Nanobody Design Against Cytidine Deaminase

The nanobody covers a surface of cytidine deaminase made of a proline-rich loop near the N-terminus, the helix that follows it and several neighbouring strands. All structures and binding effects described here are predicted by computation, and none has been measured.

Target sequence: MEGSGQHPLPAVPPGQPQGDHLQLLLRRSREAKNCAYCPYSQFPVGAALLTAGGEIFSGCNVENACYSLGMCAERAAIQKAISEGHTSFRAMAIASDMGDHFITPCGACRQVMREFGTDWDVYLTKADGTYIVKRLEELLPLSFGPEDLKKV

Starting nanobody: EVQLVESGGGLVQAGGSLRLSCAASGFTSSTGLAGWYRQAPGKQRVVVASILGYVFTSYSNSVKGRFTISRDNAKNTVYLQMNSLKPEDTAVYYCAKSDSEEYTEENLEFDYWGQGTQVTVSS

Numbering runs sequentially along each chain, without an antibody scheme. Target residues are marked as such, and all others belong to the nanobody. Each trial is compared with the parent sequence, the best design so far.

Problem: What does Ser50Thr in CDR2 do?

Solution: Predicted affinity is essentially unchanged, and Ser50 stays. Serine rests against target Pro17 while threonine finds no steady partner, suggesting that this contact matters little.

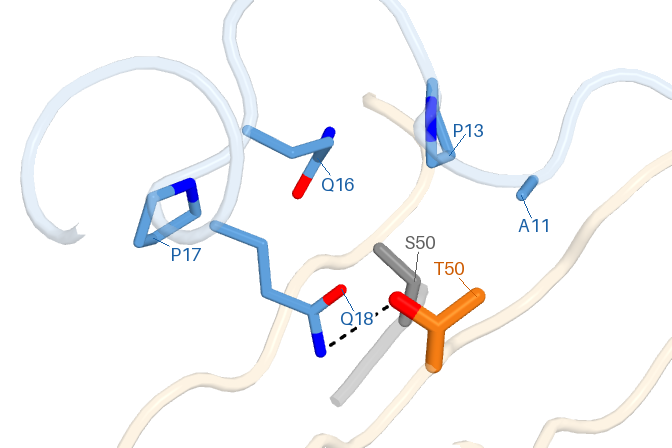
Ser50Thr near target Gln16, Pro17 and Gln18, with the old side chain gray, the new one orange and target residues blue. The close-ups each come from a single predicted structure, whose polar contacts are dashed; some don't hold up in repeat predictions, and the text doesn't count them.

Problem: How does Leu33Tyr + Phe56Met, in CDR1 and CDR2, fare?

Solution: It ties the parent sequence in silico and is dropped. Position 33 trades packing on target Pro17 for a hydrogen bond to the target Gln16 backbone. Met56 keeps target His21, Leu22 and Tyr123 but loses target Leu25, Leu50 and Ala91. New contacts, including a Val55 backbone hydrogen bond to target Arg90, may compensate.

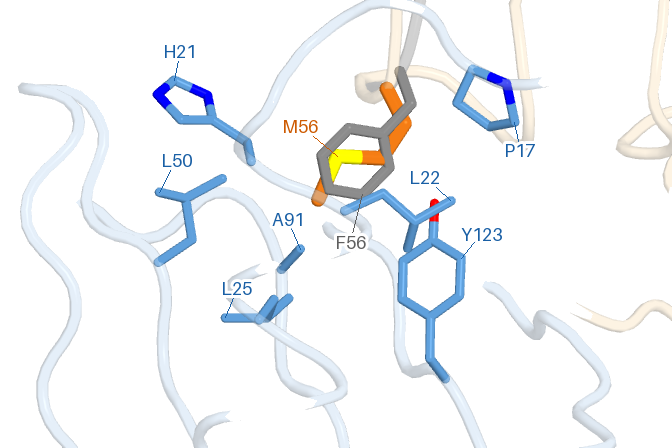
Phe56Met among target His21, Leu22, Leu25 and Tyr123.

Problem: What follows from Phe56Tyr + Tyr103Ala, in CDR2 and CDR3?

Solution: Predicted affinity decreases sharply, and the pair is rejected. The nanobody can no longer be placed reliably. Tyr56 adds a hydroxyl to a ring that occupied a largely hydrophobic pocket, and Ala103 removes the ring that met target Tyr131. Either could be responsible.

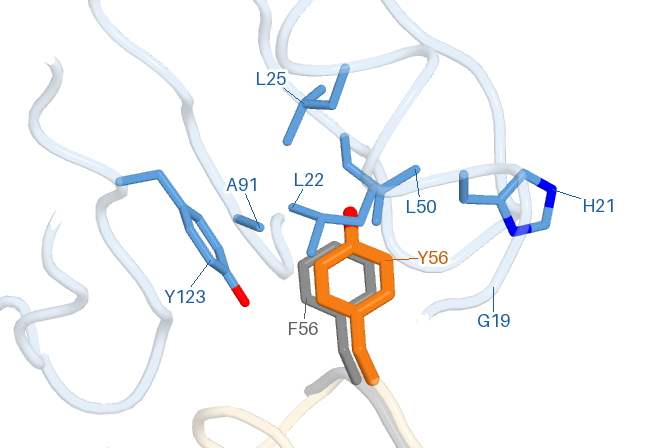
Phe56Tyr with target His21, Leu22, Leu50 and Tyr123.

Problem: What about Phe56Leu alone?

Solution: It underperforms in silico, so Phe56 stays. Leucine reaches target Leu22 and Tyr123 but loses target His21, Leu25, Leu50 and Ala91. Though hydrophobic, it probably fills the pocket too poorly.

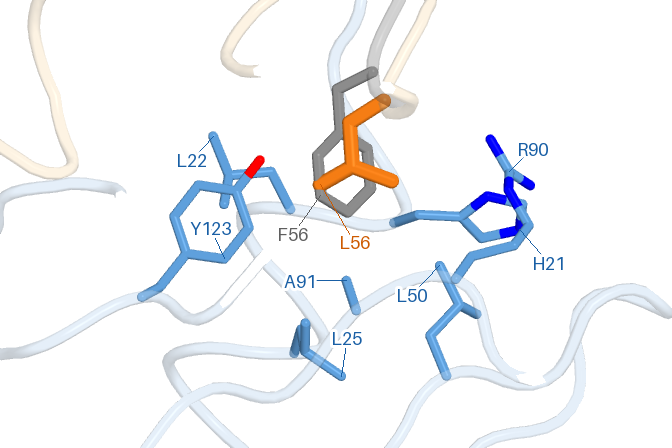
Phe56Leu among target Leu22, Leu25, Ala91 and Tyr123.

Problem: How does Glu101Asp in CDR3 compare?

Solution: Affinity is expected to hold level, and Glu101 remains. Both acids merely graze target Tyr131 and Ile132, so shortening the side chain apparently disturbs little.

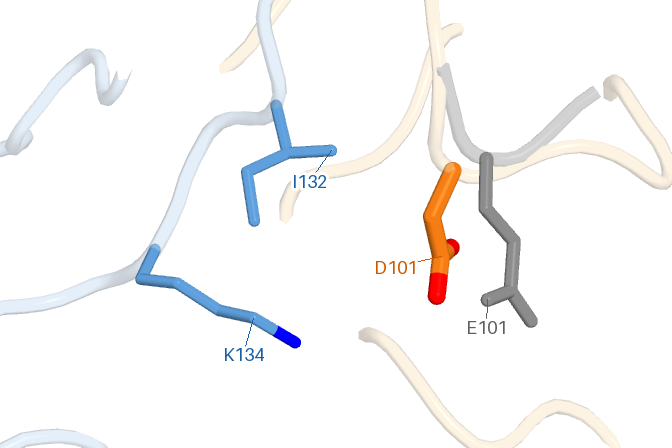
Glu101Asp near target Ile132 and Lys134.

Problem: What is the effect of Tyr103Thr?

Solution: It is expected to reduce affinity greatly and is discarded. Tyr103 packs against target Tyr131 and shares a backbone hydrogen bond with it, whereas the threonine variant has no reliable binding pose. The ring may hold the two backbones in register.

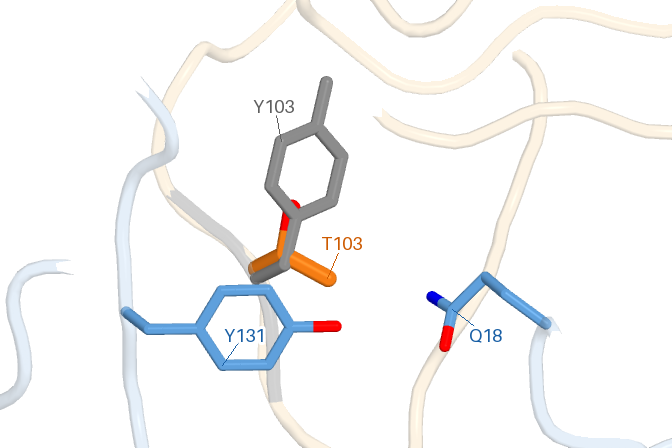
Tyr103Thr with target Gln18 and Tyr131.

Problem: What happens with Thr31Glu in CDR1?

Solution: Predicted affinity barely moves, and the mutation is dropped. Glutamate still touches target Arg135 but loses threonine's hydrogen bond to the target Val133 backbone and approaches acidic target Glu138. Attraction and repulsion may roughly cancel.

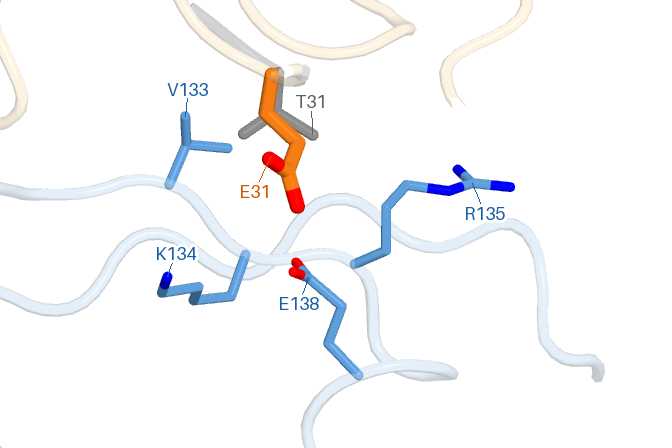
Thr31Glu near target Val133, Arg135 and Glu138.

Problem: How does Tyr54Asn + Glu102Arg, in CDR2 and CDR3, perform?

Solution: The pair is neutral in silico and is set aside. Asn54 preserves the backbone hydrogen bond to target Asp121 but releases target Arg135, which Asn73 now touches. Arg102 still meets target Phe102, though near the like charge of target Lys126.

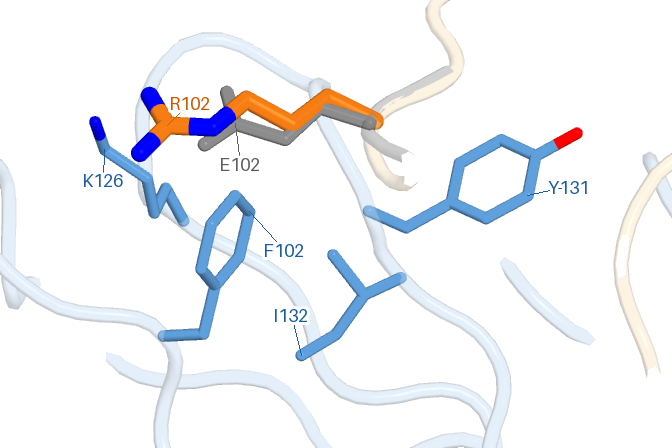
Glu102Arg near target Phe102 and Lys126.

Problem: What does Glu102Ile do?

Solution: Predicted affinity increases, and this becomes the parent sequence. Isoleucine keeps the contact with target Phe102 and adds target Thr130. A nonpolar side chain may suit this patch, but the pose also shifts: Leu52 gains target Val133, while Leu33 and Ser58 leave target Pro17.

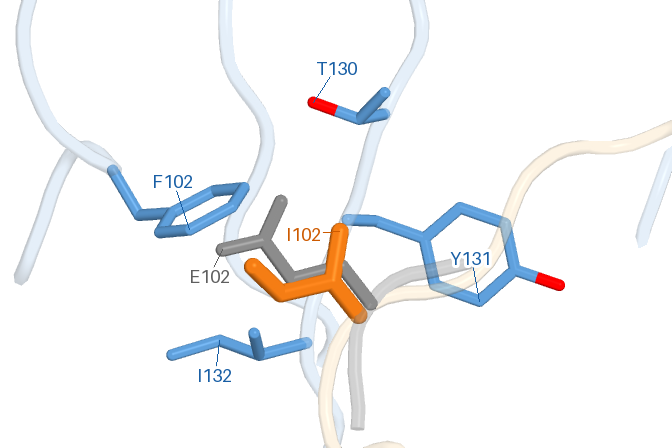
Glu102Ile beside target Phe102 and Thr130.

Problem: How does Thr31Asn fare?

Solution: It outperforms the parent sequence in silico and is kept. Asparagine stays against target Arg135 but loses the hydrogen bond to target Val133, so local contacts do not explain the gain. Elsewhere, Val55 adds packing on target Asp121 and Glu105 a backbone hydrogen bond to target Gln23.

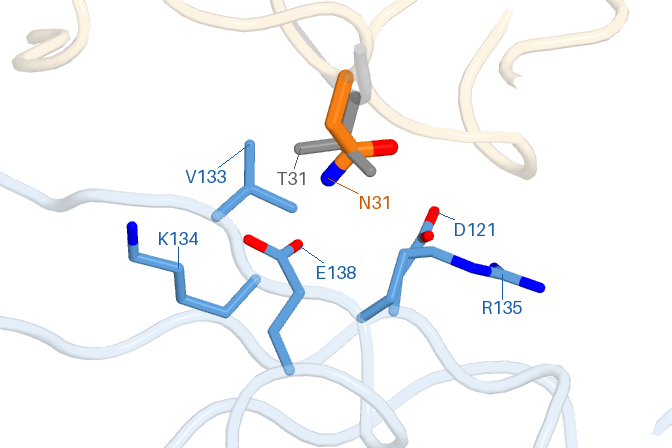
Thr31Asn near target Val133, Arg135 and Glu138.

Problem: What follows from Ser58Phe + Glu109Pro, in CDR2 and CDR3?

Solution: The pair is expected to enhance affinity and is carried forward. Position 58 moves from target Gln18 to target Gly15 and Gln16, while position 109 gives up target Pro8 and Leu9. In the shifted pose, Leu33 meets target Gln16, Ser50 hydrogen-bonds to the target Gly15 backbone, and the Thr104 backbone bonds to target Tyr131. Proline has no steady partner but might stiffen CDR3; this trial cannot separate the mutations.

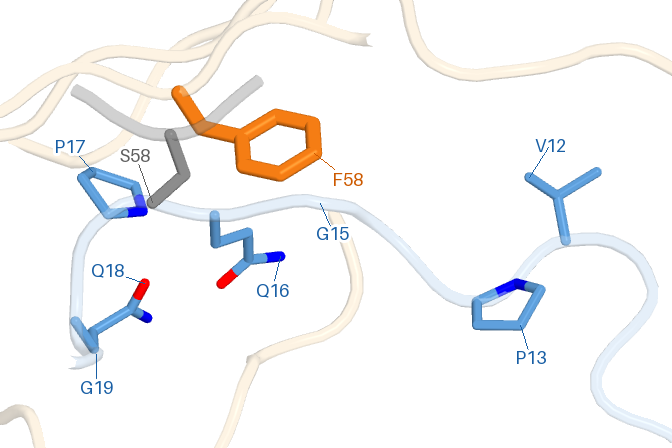
Ser58Phe beside target Gly15, Gln16 and Gln18.

Problem: What is the effect of Tyr103Phe + Phe110Ser in CDR3?

Solution: Predicted affinity decreases steeply, and neither is kept. Phe103 retains tyrosine's contacts with target Tyr131, but position 110 loses target Gln16. The pose shifts, and Leu33 and Ser50 lose their hold on the same target loop. This points toward Phe110Ser without isolating it.

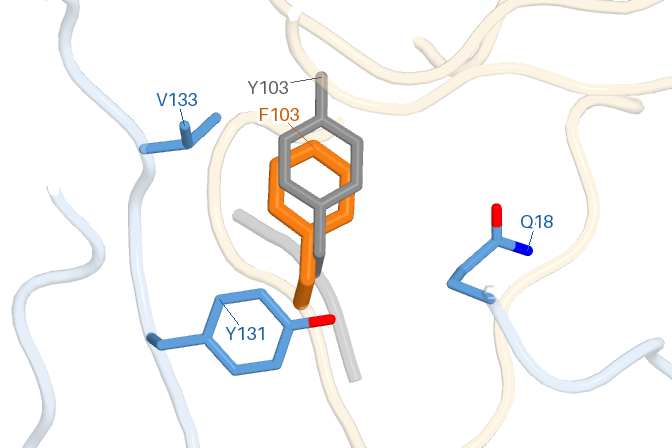
Tyr103Phe with target Gln18, Tyr131 and Val133.

Problem: How does Gly53Glu + Thr104Ser, in CDR2 and CDR3, compare?

Solution: It underperforms by a wide margin in silico and is rejected. Where glycine only brushed the surface, glutamate presses on target Asp121, Val133 and Arg135, with its charge near acidic target Asp121 and Glu138. The pose shifts, and the backbone hydrogen bond at 104 switches from target Tyr131 to target Gln18. Repulsion is a plausible cause, though either mutation may contribute.

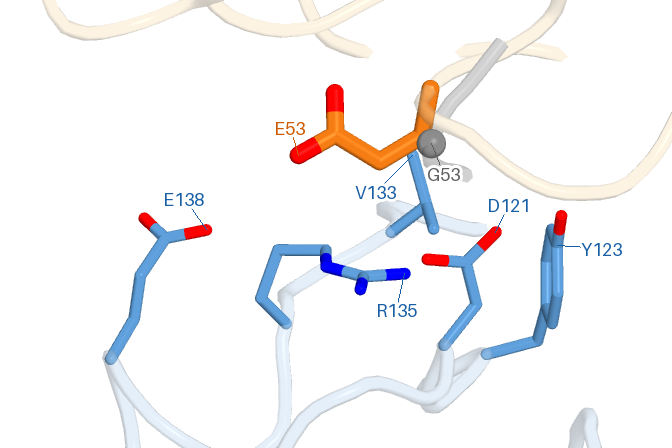
Gly53Glu near target Asp121, Arg135 and Glu138.

Problem: What happens with Ser50Arg?

Solution: It is expected to reduce affinity, so Ser50 stays. Arginine loses the hydrogen bond to target Gly15 and finds no steady replacement. As the pose shifts, Leu33 leaves target Gln16 and Pro17, suggesting that the long side chain fits poorly beside this loop.

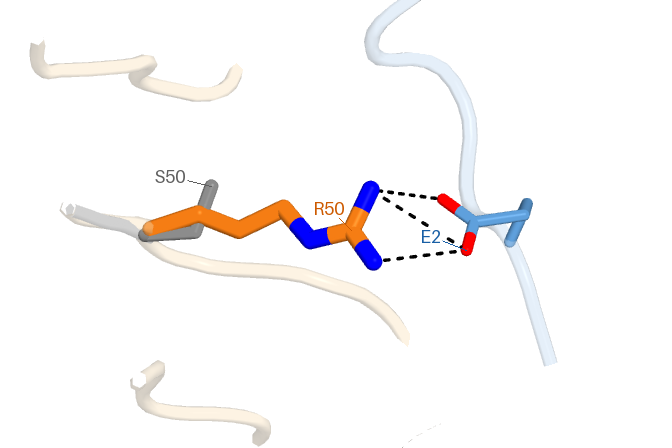
Ser50Arg with target Glu2, the old binder laid onto the new pose.

Problem: What does the reversion Ile102Glu do?

Solution: Predicted affinity stays about the same, and Ile102 is retained. Glutamate keeps target Phe102 and loses target Thr130. The earlier advantage of isoleucine therefore seems to depend on the surrounding sequence or pose.

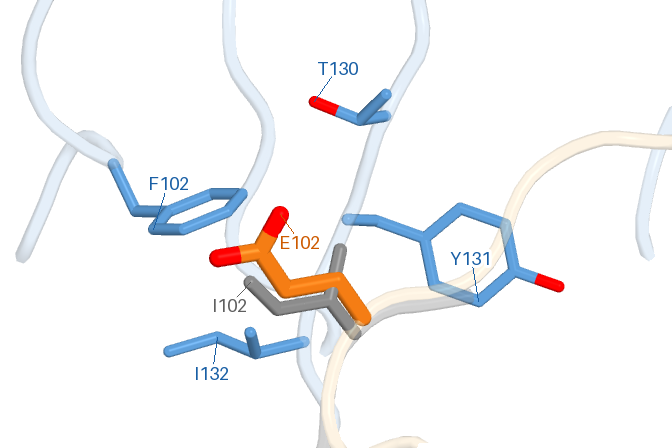
Ile102Glu beside target Phe102 and Thr130.

Problem: How does the reversion Phe58Ser fare?

Solution: It matches the parent sequence in silico, and Phe58 remains. Serine replaces packing on target Gly15 with a hydrogen bond to its backbone and touches target Gln16 and Pro17. The ring appears dispensable, suggesting that Glu109Pro supplied much of their joint gain.

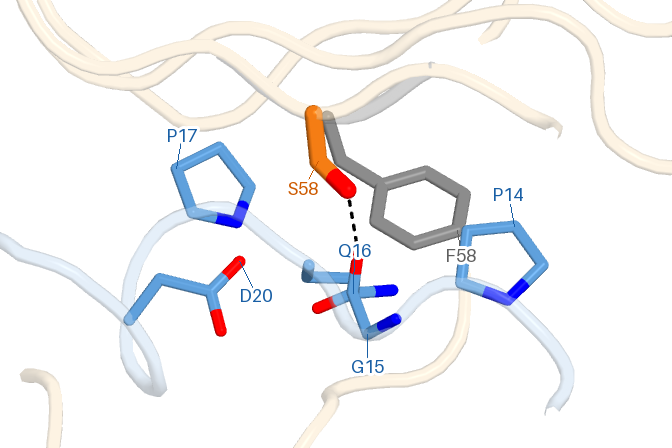
Phe58Ser beside target Gly15, Gln16 and Pro17.

The best design carries Thr31Asn + Ser58Phe + Glu102Ile + Glu109Pro. It far outperforms the starting nanobody in silico, and its interface is modelled with confidence.

Final nanobody: EVQLVESGGGLVQAGGSLRLSCAASGFTSSNGLAGWYRQAPGKQRVVVASILGYVFTFYSNSVKGRFTISRDNAKNTVYLQMNSLKPEDTAVYYCAKSDSEIYTEENLPFDYWGQGTQVTVSS

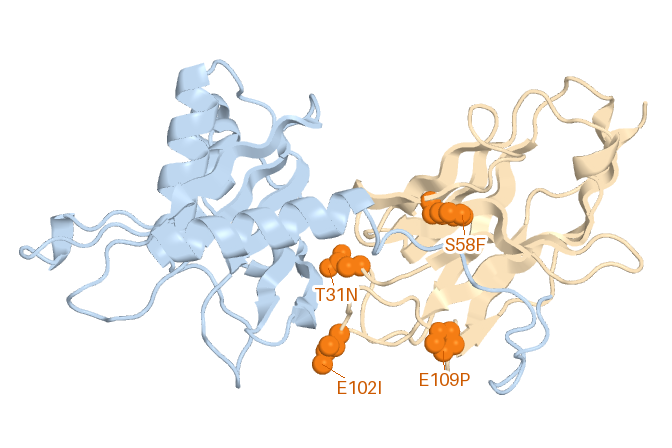
The final complex, with the target pale blue, the nanobody pale orange and the mutated side chains as orange spheres.

The predictions favor two aromatic anchors: Phe56 in the pocket lined by target His21, Leu22, Leu25, Leu50 and Tyr123, and Tyr103 against target Tyr131. Backbone hydrogen bonds support them, from positions 54 and 55 to target Asp121 and from 103 and 104 to target Tyr131. Leu33, a small residue at 50 and probably Phe110 hold the target loop from Gly15 to Pro17. Asparagine is favored at 31 and, by inference, proline at 109, while 58 and 102 accept both polar and nonpolar side chains. The predictions disfavor leucine at 56, a small side chain at 103 and arginine at 50. Less certainly, since each was tried only in a pair, they also disfavor an acid at 53 and loss of the ring at 110.